Student: The target is an IPExxxVDY family protein from Flavobacterium: MAVHKLHLEEFDEIDYQLIAIHSTLEDYRLAYYINQNLPINLKKGNCNIQISNKEGETQFTRFVFEDSKDISWNLVQNQNDVFVPSQNSNQGLFAESNNKFSTKIYLIPEFKKVDYFLKIENGEVKIDVAKITNSIKKIDRVSTVYAVEVEKIKSKNNLIF

The starting design is a 63-residue minibinder: QLTEYDKLELAFRKELRKYAAKGEFDEEYIESEELLGYAILEEQNNGESIEEVAERVIKELNQ

Structure prediction before any mutation:
């Protein structure tokens, strides 16, 4: 039913579920254990999520799965480091050193403590979000899992990928 | 105690070292946790053996 067109009006409609995950696991390990606890097969996606802002540009790795009901699953990191070249650091008082500075770029800055998001584009297909979150909670080194109220997120445009 | 993931990682490293010993693969890639992690996901998803995944990885990297 949902035909995804890149129009501003479609960006205002919420047709997906978003699950926040707190975990110390590396992304490939988390994907592996999610595949063992849910009936999905996440694989590294061909296209990363690109974010550009005043601090710089970075990419976020996606792990993706398209199931037989046309539901799209995307596991993404919420944060990544970007290194500021020394020329860009000349705005500060310490520009004389050739030290690189790093800063974090967040996919959803409102949720800086969240390590990963699982985005489920289910359209009008019903999914059992509680069952999904409970399954992910069983994974060792996953501390917190909860559904996010997407309507309250200001940075929704970063979730279009 | 080794997890199932750790056992797969060790098996995959062992397989890649056979190709490195033949000069068909750079040993520096054996230390890449990301390469090994992606390969383990492929074994998990495709039902392929570690040997089959290793051969494919080596062909892709040598291209």
């Amino acid at each position: 039913m949902a035909v995804h067109k890149l129009h501003l009006e479609e960006f205002d409609e919420i047709d997906y579920q978003l699950i926040a995950i707190h975990s110390t696991l590396e992304d490939y390990r988390l994907a592996y254990y999610i595949n063992q606890n849910l009936p999905i097969n996440l694989k590294k996606g061909n296209c990363n999520i690109q974010i550009s802002n005043k601090e710089g540009e970075t990419q976020f790795t996606r792990f993706v799965f398209e199931d037989s009901k046309d539901i799209s699953w995307n596991l993404v990191q919420n944060q990544n480091d970007v290194f500021v070249p020394s020329q860009n650091s000349n705005q500060g008082l310490f520009a004389e050193s050739n030290n690189k500075f790093s800063t974090k770029i967040y996919l959803i800055p409102e949720f800086k403590k969240v390590d990963y998001f699982l985005k489920i584009e289910n359209g009008e297909v019903k999914i059992d979000v509680a069952k999904i979150t409970n399954s992910i909670k069983k994974i060792d080194r996953v501390s917190t899992v909860y559904a996010v109220e997407v309507e309250k997120i200001k940075s929704k445009n970063n979730l279009i990928f | 105690q080794l997890t199932e993931y750790d056992k797969l990682e060790l098996a995959f490293r062992k397989e890649l070292r056979k190709y490195a010993a033949k000069g068909e693969f750079d040993e520096e890639y054996i230390e890449s946790e990301e390469l090994l992690g992606y390969a383990i996901l492929e074994e998990q998803n495709n039902g392929e053996s570690i040997e089959e995944v290793a051969e494919r990885v080596i062909k892709e990297l040598n291209q």

Where do they meet?

Tutor: The target offers a helical stretch bearing Tyr28, Arg29, Ala31, Tyr32, Asn35 and Gln36, a loop from Asn41 to Lys44, and Phe63 on a strand. The binder's third helix lies across these, using chiefly Tyr38, Leu41, Gln44 and Asn45, while its first helix reaches the target's Arg29, Tyr32 and Gln36.

Every structure here, and every gain, loss or tie, is computed rather than measured. Each trial makes swaps in the template, the best design so far, and only an improvement replaces it.

Student: In which direction does L35F push predicted binding?

Tutor: Upward. Position 35 is in the binder's third helix, but neither leucine nor phenylalanine keeps steady contact with the target, so the contacts don't explain the gain. Phe35 joins the template.

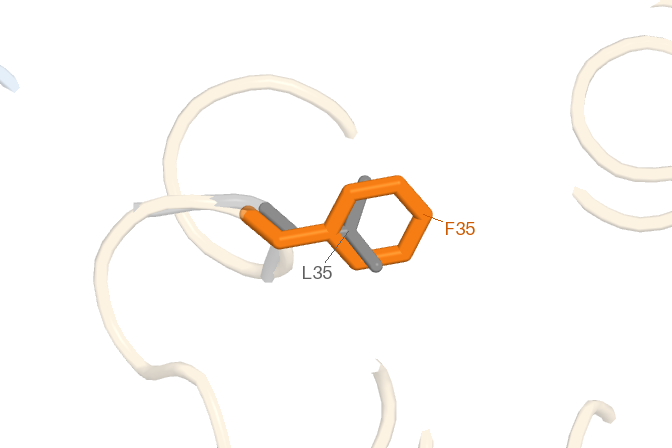
The L35F swap, with no target residue near enough to draw; close-ups show the old side chain in gray, the new in orange and target residues in blue. Dashes in these pictures mark polar contacts in a single prediction; the text follows the consensus of the predictions, so the two can differ.

Student: Say what G37W does to the modelled interaction.

Tutor: It loosens it greatly. The binder's Gly37, in the same helix, only grazes the target's Tyr28, and with tryptophan there the binder finds no reliable placement. Glycine has no side chain, so I infer that the helix passes too close to the target to fit a bulky ring.

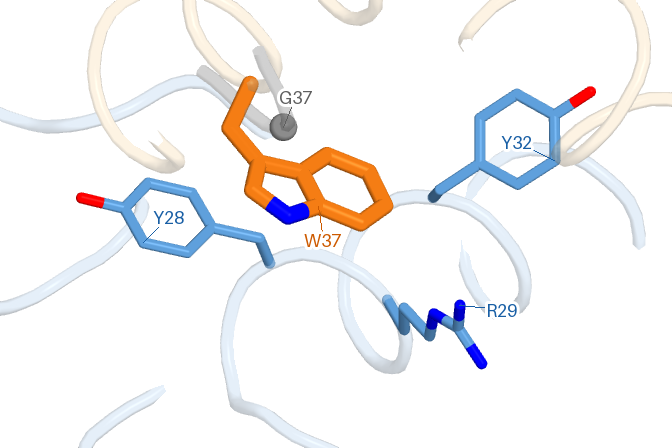
G37W with the target's Tyr28, Arg29 and Tyr32.

Student: Does L41K make this a weaker binder in the predictions?

Tutor: Yes, much weaker. The binder's Leu41 nestles among the target's Tyr28, Ala31, Tyr32 and Phe63, whereas the lysine variant has no dependable pose. Burying a charge among those rings probably costs too much lost hydration.

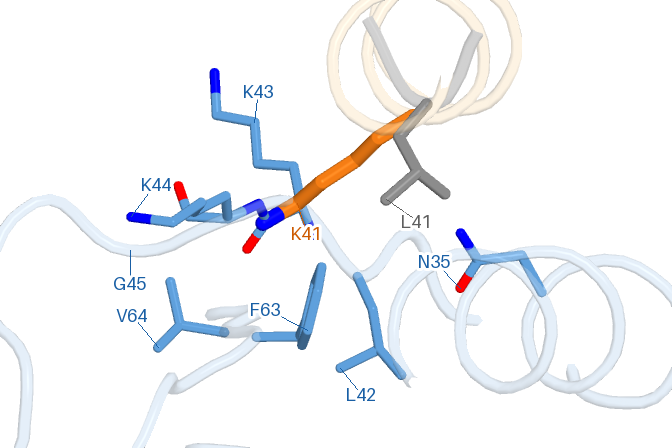
L41K laid onto the template's pose, with target residues including Asn35, Leu42, Lys43 and Phe63.

Student: Claim: the L41H variant is predicted to bind better than the template. Agree or disagree?

Tutor: Disagree; it is expected to bind far worse. Again, leucine's snug fit gives way to an uncertain complex. Histidine can be neutral, but it is flat and polar, so these results together suggest that the pocket wants a nonpolar side chain shaped like leucine.

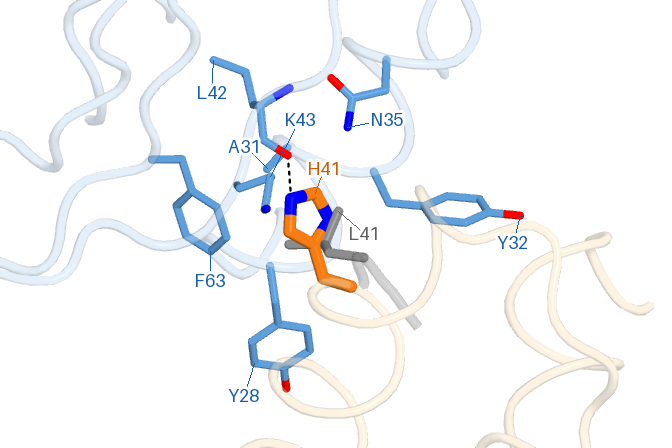
L41H with target residues including Tyr28, Ala31, Tyr32 and Phe63.

Student: With D6E, E33L and Y38F together, is the binder expected to bind less or more avidly?

Tutor: Far less avidly. In the template, the binder's Asp6 forms a salt bridge with the target's Arg29, its Glu33 sits near the like-charged target Glu26, and its Tyr38 rests against the target's Tyr28, Lys44 and Phe63. The variant has no trustworthy pose. Removing a repulsion sounds helpful, but this trial cannot separate that from lengthening an acid or deleting a hydroxyl.

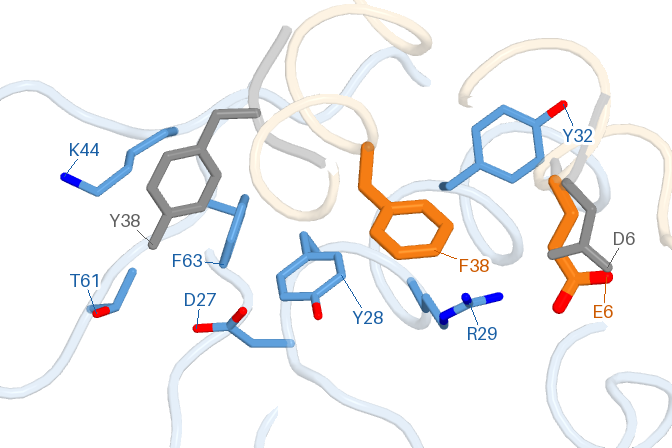
Y38F and D6E laid onto the template's pose, with target residues including Tyr28, Arg29, Lys44 and Phe63.

Student: Going by the predictions, would I regret ordering N45E?

Tutor: Probably; computed binding gets much worse. The binder's Asn45 touches the target's Asn41 and hydrogen-bonds to the backbone of target Leu42. With glutamate, no convincing arrangement emerges. An amide can donate a hydrogen bond, while the longer, charged glutamate can only accept, which may leave it mismatched to this loop.

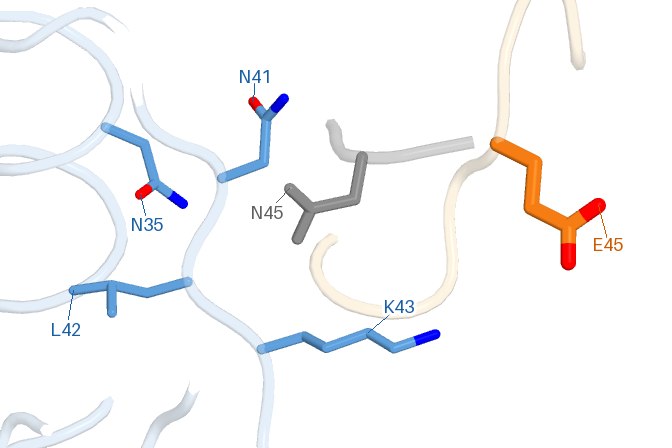
N45E laid onto the template's pose, with the target's Asn35, Asn41, Leu42 and Lys43.

Student: Which way does L61Y move computed binding?

Tutor: Sharply upward. Neither leucine nor tyrosine at this position in the binder's fourth helix has a lasting target contact. Elsewhere, though, the binder's Tyr38 gains a hydrogen bond to target Asp27, and its Asn45 now bonds to target Asn41 through side chain and backbone, while its Tyr5 loses touch with target Tyr28. Perhaps the new ring adjusts how the binder's helices sit together. The template now carries Phe35 and Tyr61.

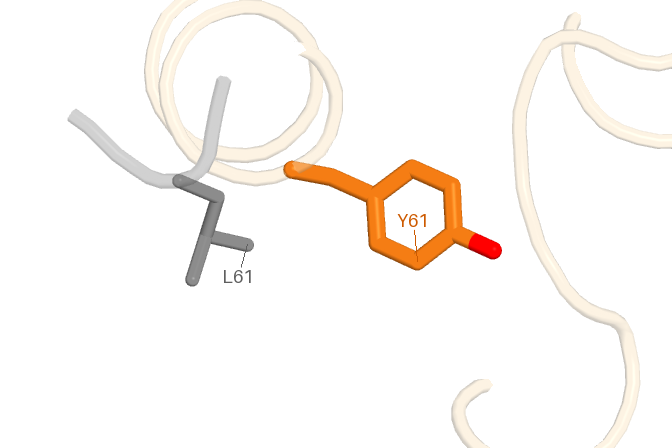
The L61Y swap, with no target residue close enough to draw.

Student: What does D6E alone do to the predicted interaction?

Tutor: Nothing notable; it holds. Asp6, in the binder's first helix, pairs with the target's Arg29, whereas glutamate makes no steady contact. That salt bridge therefore seems dispensable, as solvent-exposed ones often are. The template keeps Asp6.

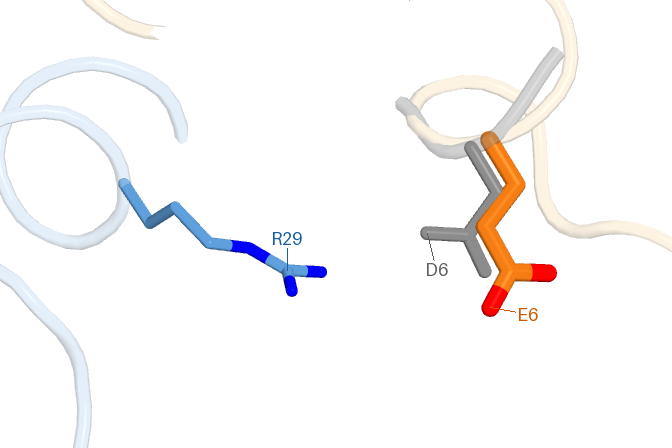
D6E with the target's Arg29.

Student: Does Y38H weaken modelled binding?

Tutor: Yes, severely. The binder's Tyr38 hydrogen-bonds to the target's Asp27 and leans against its Tyr28, Lys44 and Phe63. Histidine keeps only Lys44 and Phe63, and the binder's Tyr5 regaining target Tyr28 doesn't make up for it. The shorter ring seems unable to engage the target's helix.

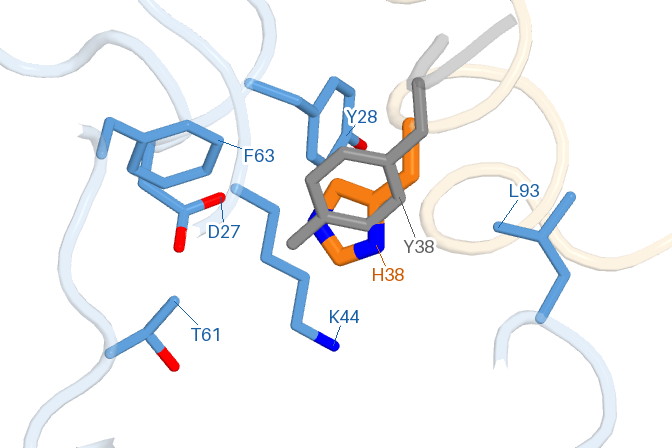
Y38H with target residues including Asp27, Tyr28, Lys44 and Phe63.

Student: Claim: N45Y gives a better predicted binder. Agree?

Tutor: Disagree; it comes out worse. Tyrosine lies against the target's Asn41, Lys43 and Phe65, but gives up asparagine's hydrogen bonds to target Asn41 and Leu42. The binder's Tyr38 also loses its bond to target Asp27, although binder Tyr5 and Glu33 pick up target Tyr28. As with glutamate, I infer that this loop prefers a small amide.

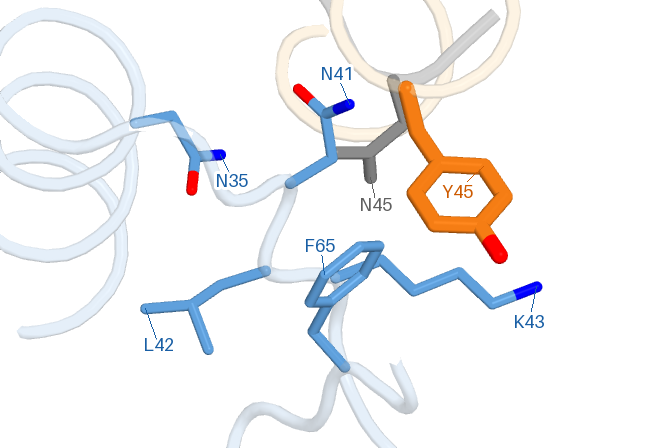
N45Y with the target's Asn35, Asn41, Leu42, Lys43 and Phe65.

Student: Is the Q44L variant computed to bind less or more avidly?

Tutor: Much less avidly. The binder's Gln44 lies along the target's Tyr32 and Asn35, hydrogen-bonding to the former's backbone and to the latter. Leucine's side chain cannot make such bonds, which probably explains the drop. The binder's backbone at positions 41 and 44 bonds to target Lys43 instead, and its Asn45 lets go of target Asn41.

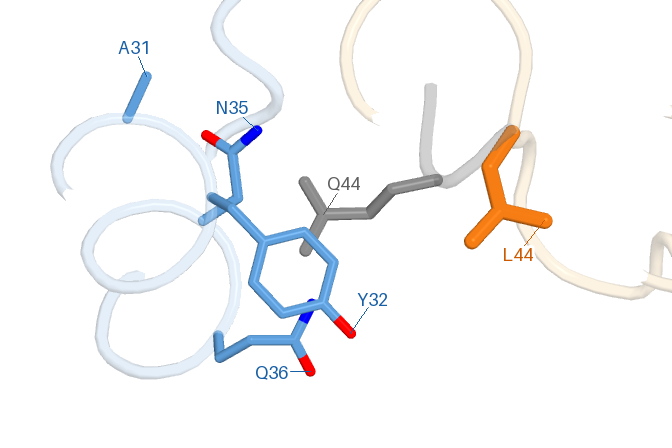
Q44L with the target's Ala31, Tyr32, Asn35 and Gln36.

Student: Would the predictions make me regret ordering E4D, G37P and Q44N together?

Tutor: Probably; expected binding falls steeply. The binder's Glu4 hydrogen-bonds to target Gln36, its Gly37 skims target Tyr28, and its Gln44 holds target Tyr32 and Asn35. The variant settles into no clear position. Two swaps shorten a hydrogen-bonding side chain, and proline tends to break helices, but none can be blamed individually.

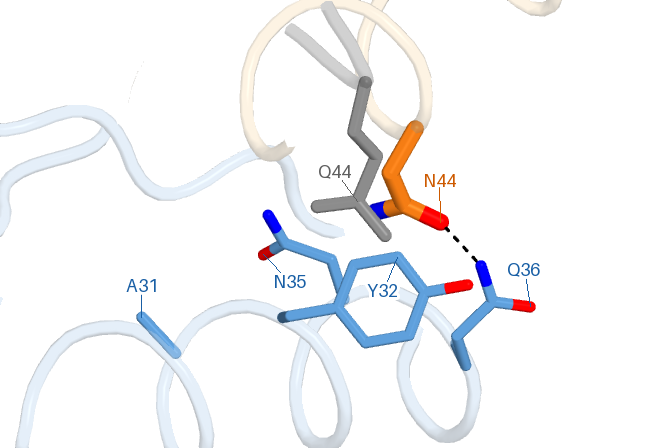
Q44N with the target's Ala31, Tyr32, Asn35 and Gln36.

Student: In which direction do Y5M, E9N and Y38F together push predicted binding?

Tutor: Far downward. In the template, Tyr5 rests on the target's Arg29 and Tyr32, Glu9 has no stable partner on the target, and Tyr38 bonds to target Asp27. The variant's placement is unreliable. Phenylalanine lacks the hydroxyl for that bond, and Y38F appears in the earlier combination too, which makes it a suspect. Losing Tyr5's ring could matter just as much.

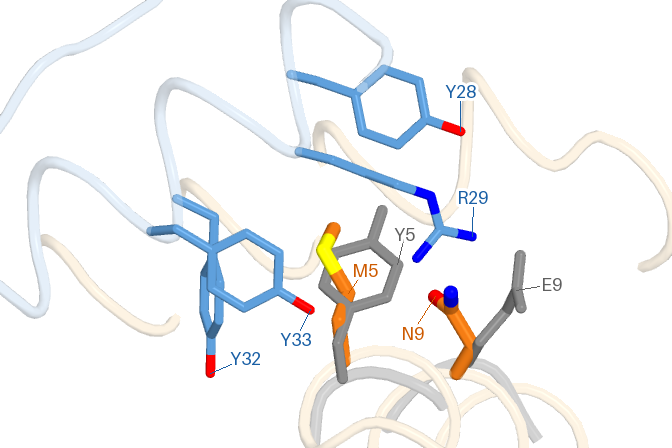
Y5M and E9N with the target's Tyr28, Arg29, Tyr32 and Tyr33.

Student: Say what Y38D does to the computed interaction.

Tutor: Nothing notable; it stays about level. Aspartate gives up tyrosine's contacts with the target's Asp27, Lys44 and Phe63, but still touches target Tyr28 and now hydrogen-bonds to it. The binder's Glu4 gains a bond to target Tyr32 and its Tyr5 meets target Tyr28, while its Asn45 loses some hold on the target's loop. These changes apparently balance, so a ring isn't essential here. The template keeps Tyr38.

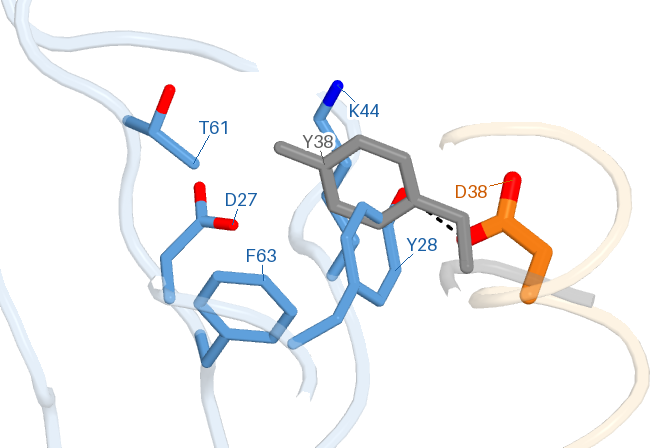
Y38D with the target's Asp27, Tyr28, Lys44, Thr61 and Phe63.

Student: Does Y38I make this a weaker binder in the model?

Tutor: Yes, far weaker. Of tyrosine's partners, isoleucine retains only the target's Lys44, and the binder's Asn45 stops hydrogen-bonding to target Asn41. Tyrosine and aspartate each touch target Tyr28 and hydrogen-bond to it or its neighbor, while histidine and isoleucine do neither. That may be what counts at position 38.

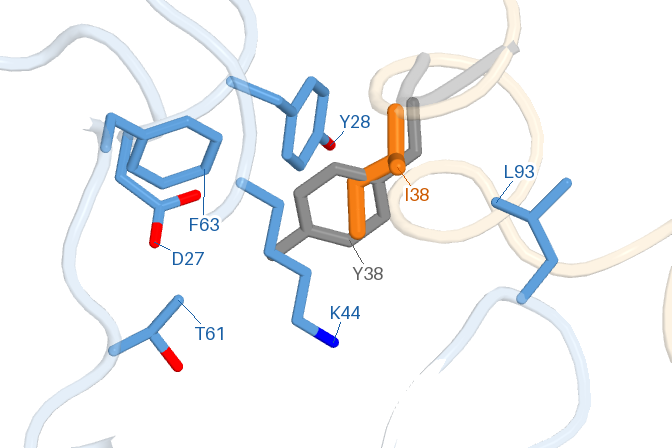
Y38I with target residues including Asp27, Tyr28, Lys44 and Phe63.

Student: Claim: D26P, I30T and E43K together give a better predicted binder. Agree or disagree?

Tutor: Agree, it is predicted to bind far better. These positions lie in a binder loop, its second helix and its third helix, respectively, and none steadily contacts the target before or after. Proline might stiffen the loop, and lysine makes an acidic binder less negative, but the contacts offer no explanation and no swap can take sole credit. All three join the template.

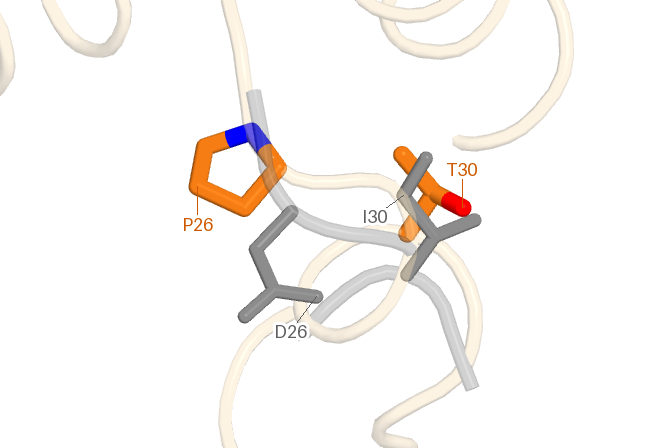
D26P and I30T, with no target residue near enough to draw.

Student: Which design is best overall?

Tutor: That one, carrying D26P, I30T, L35F, E43K and L61Y. It is predicted to bind far better than the starting design, with a confidently modelled interface. Its sequence is: QLTEYDKLELAFRKELRKYAAKGEFPEEYTESEEFLGYAILEKQNNGESIEEVAERVIKEYNQ

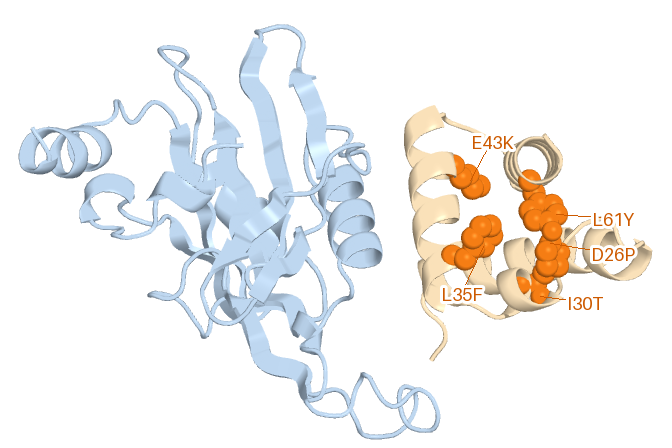
The final complex, with the target in pale blue, the binder in pale orange and side chains that differ from the start as orange spheres.

Student: So what does this target want from a binder?

Tutor: The predictions favor a helix with nonpolar Leu41 seated among the target's Ala31, Tyr32 and Phe63. They favor amides beside it: Gln44 to hydrogen-bond with target Tyr32 and Asn35, and Asn45 with target Asn41 and Leu42. Binder position 38 does best with a side chain that touches target Tyr28 and hydrogen-bonds there or at target Asp27, as tyrosine and aspartate do. The binder's Tyr5, Leu8 and Ile40 also cover target Tyr32, though none is tested alone, and its Asp6 salt bridge looks optional.

On the binder, the predictions argue against tryptophan at 37, histidine or isoleucine at 38, lysine or histidine at 41, leucine at 44, and glutamate or tyrosine at 45. They favor keeping that contact surface and exploring the positions around it, since every computed gain comes from swaps at residues with no steady target contact.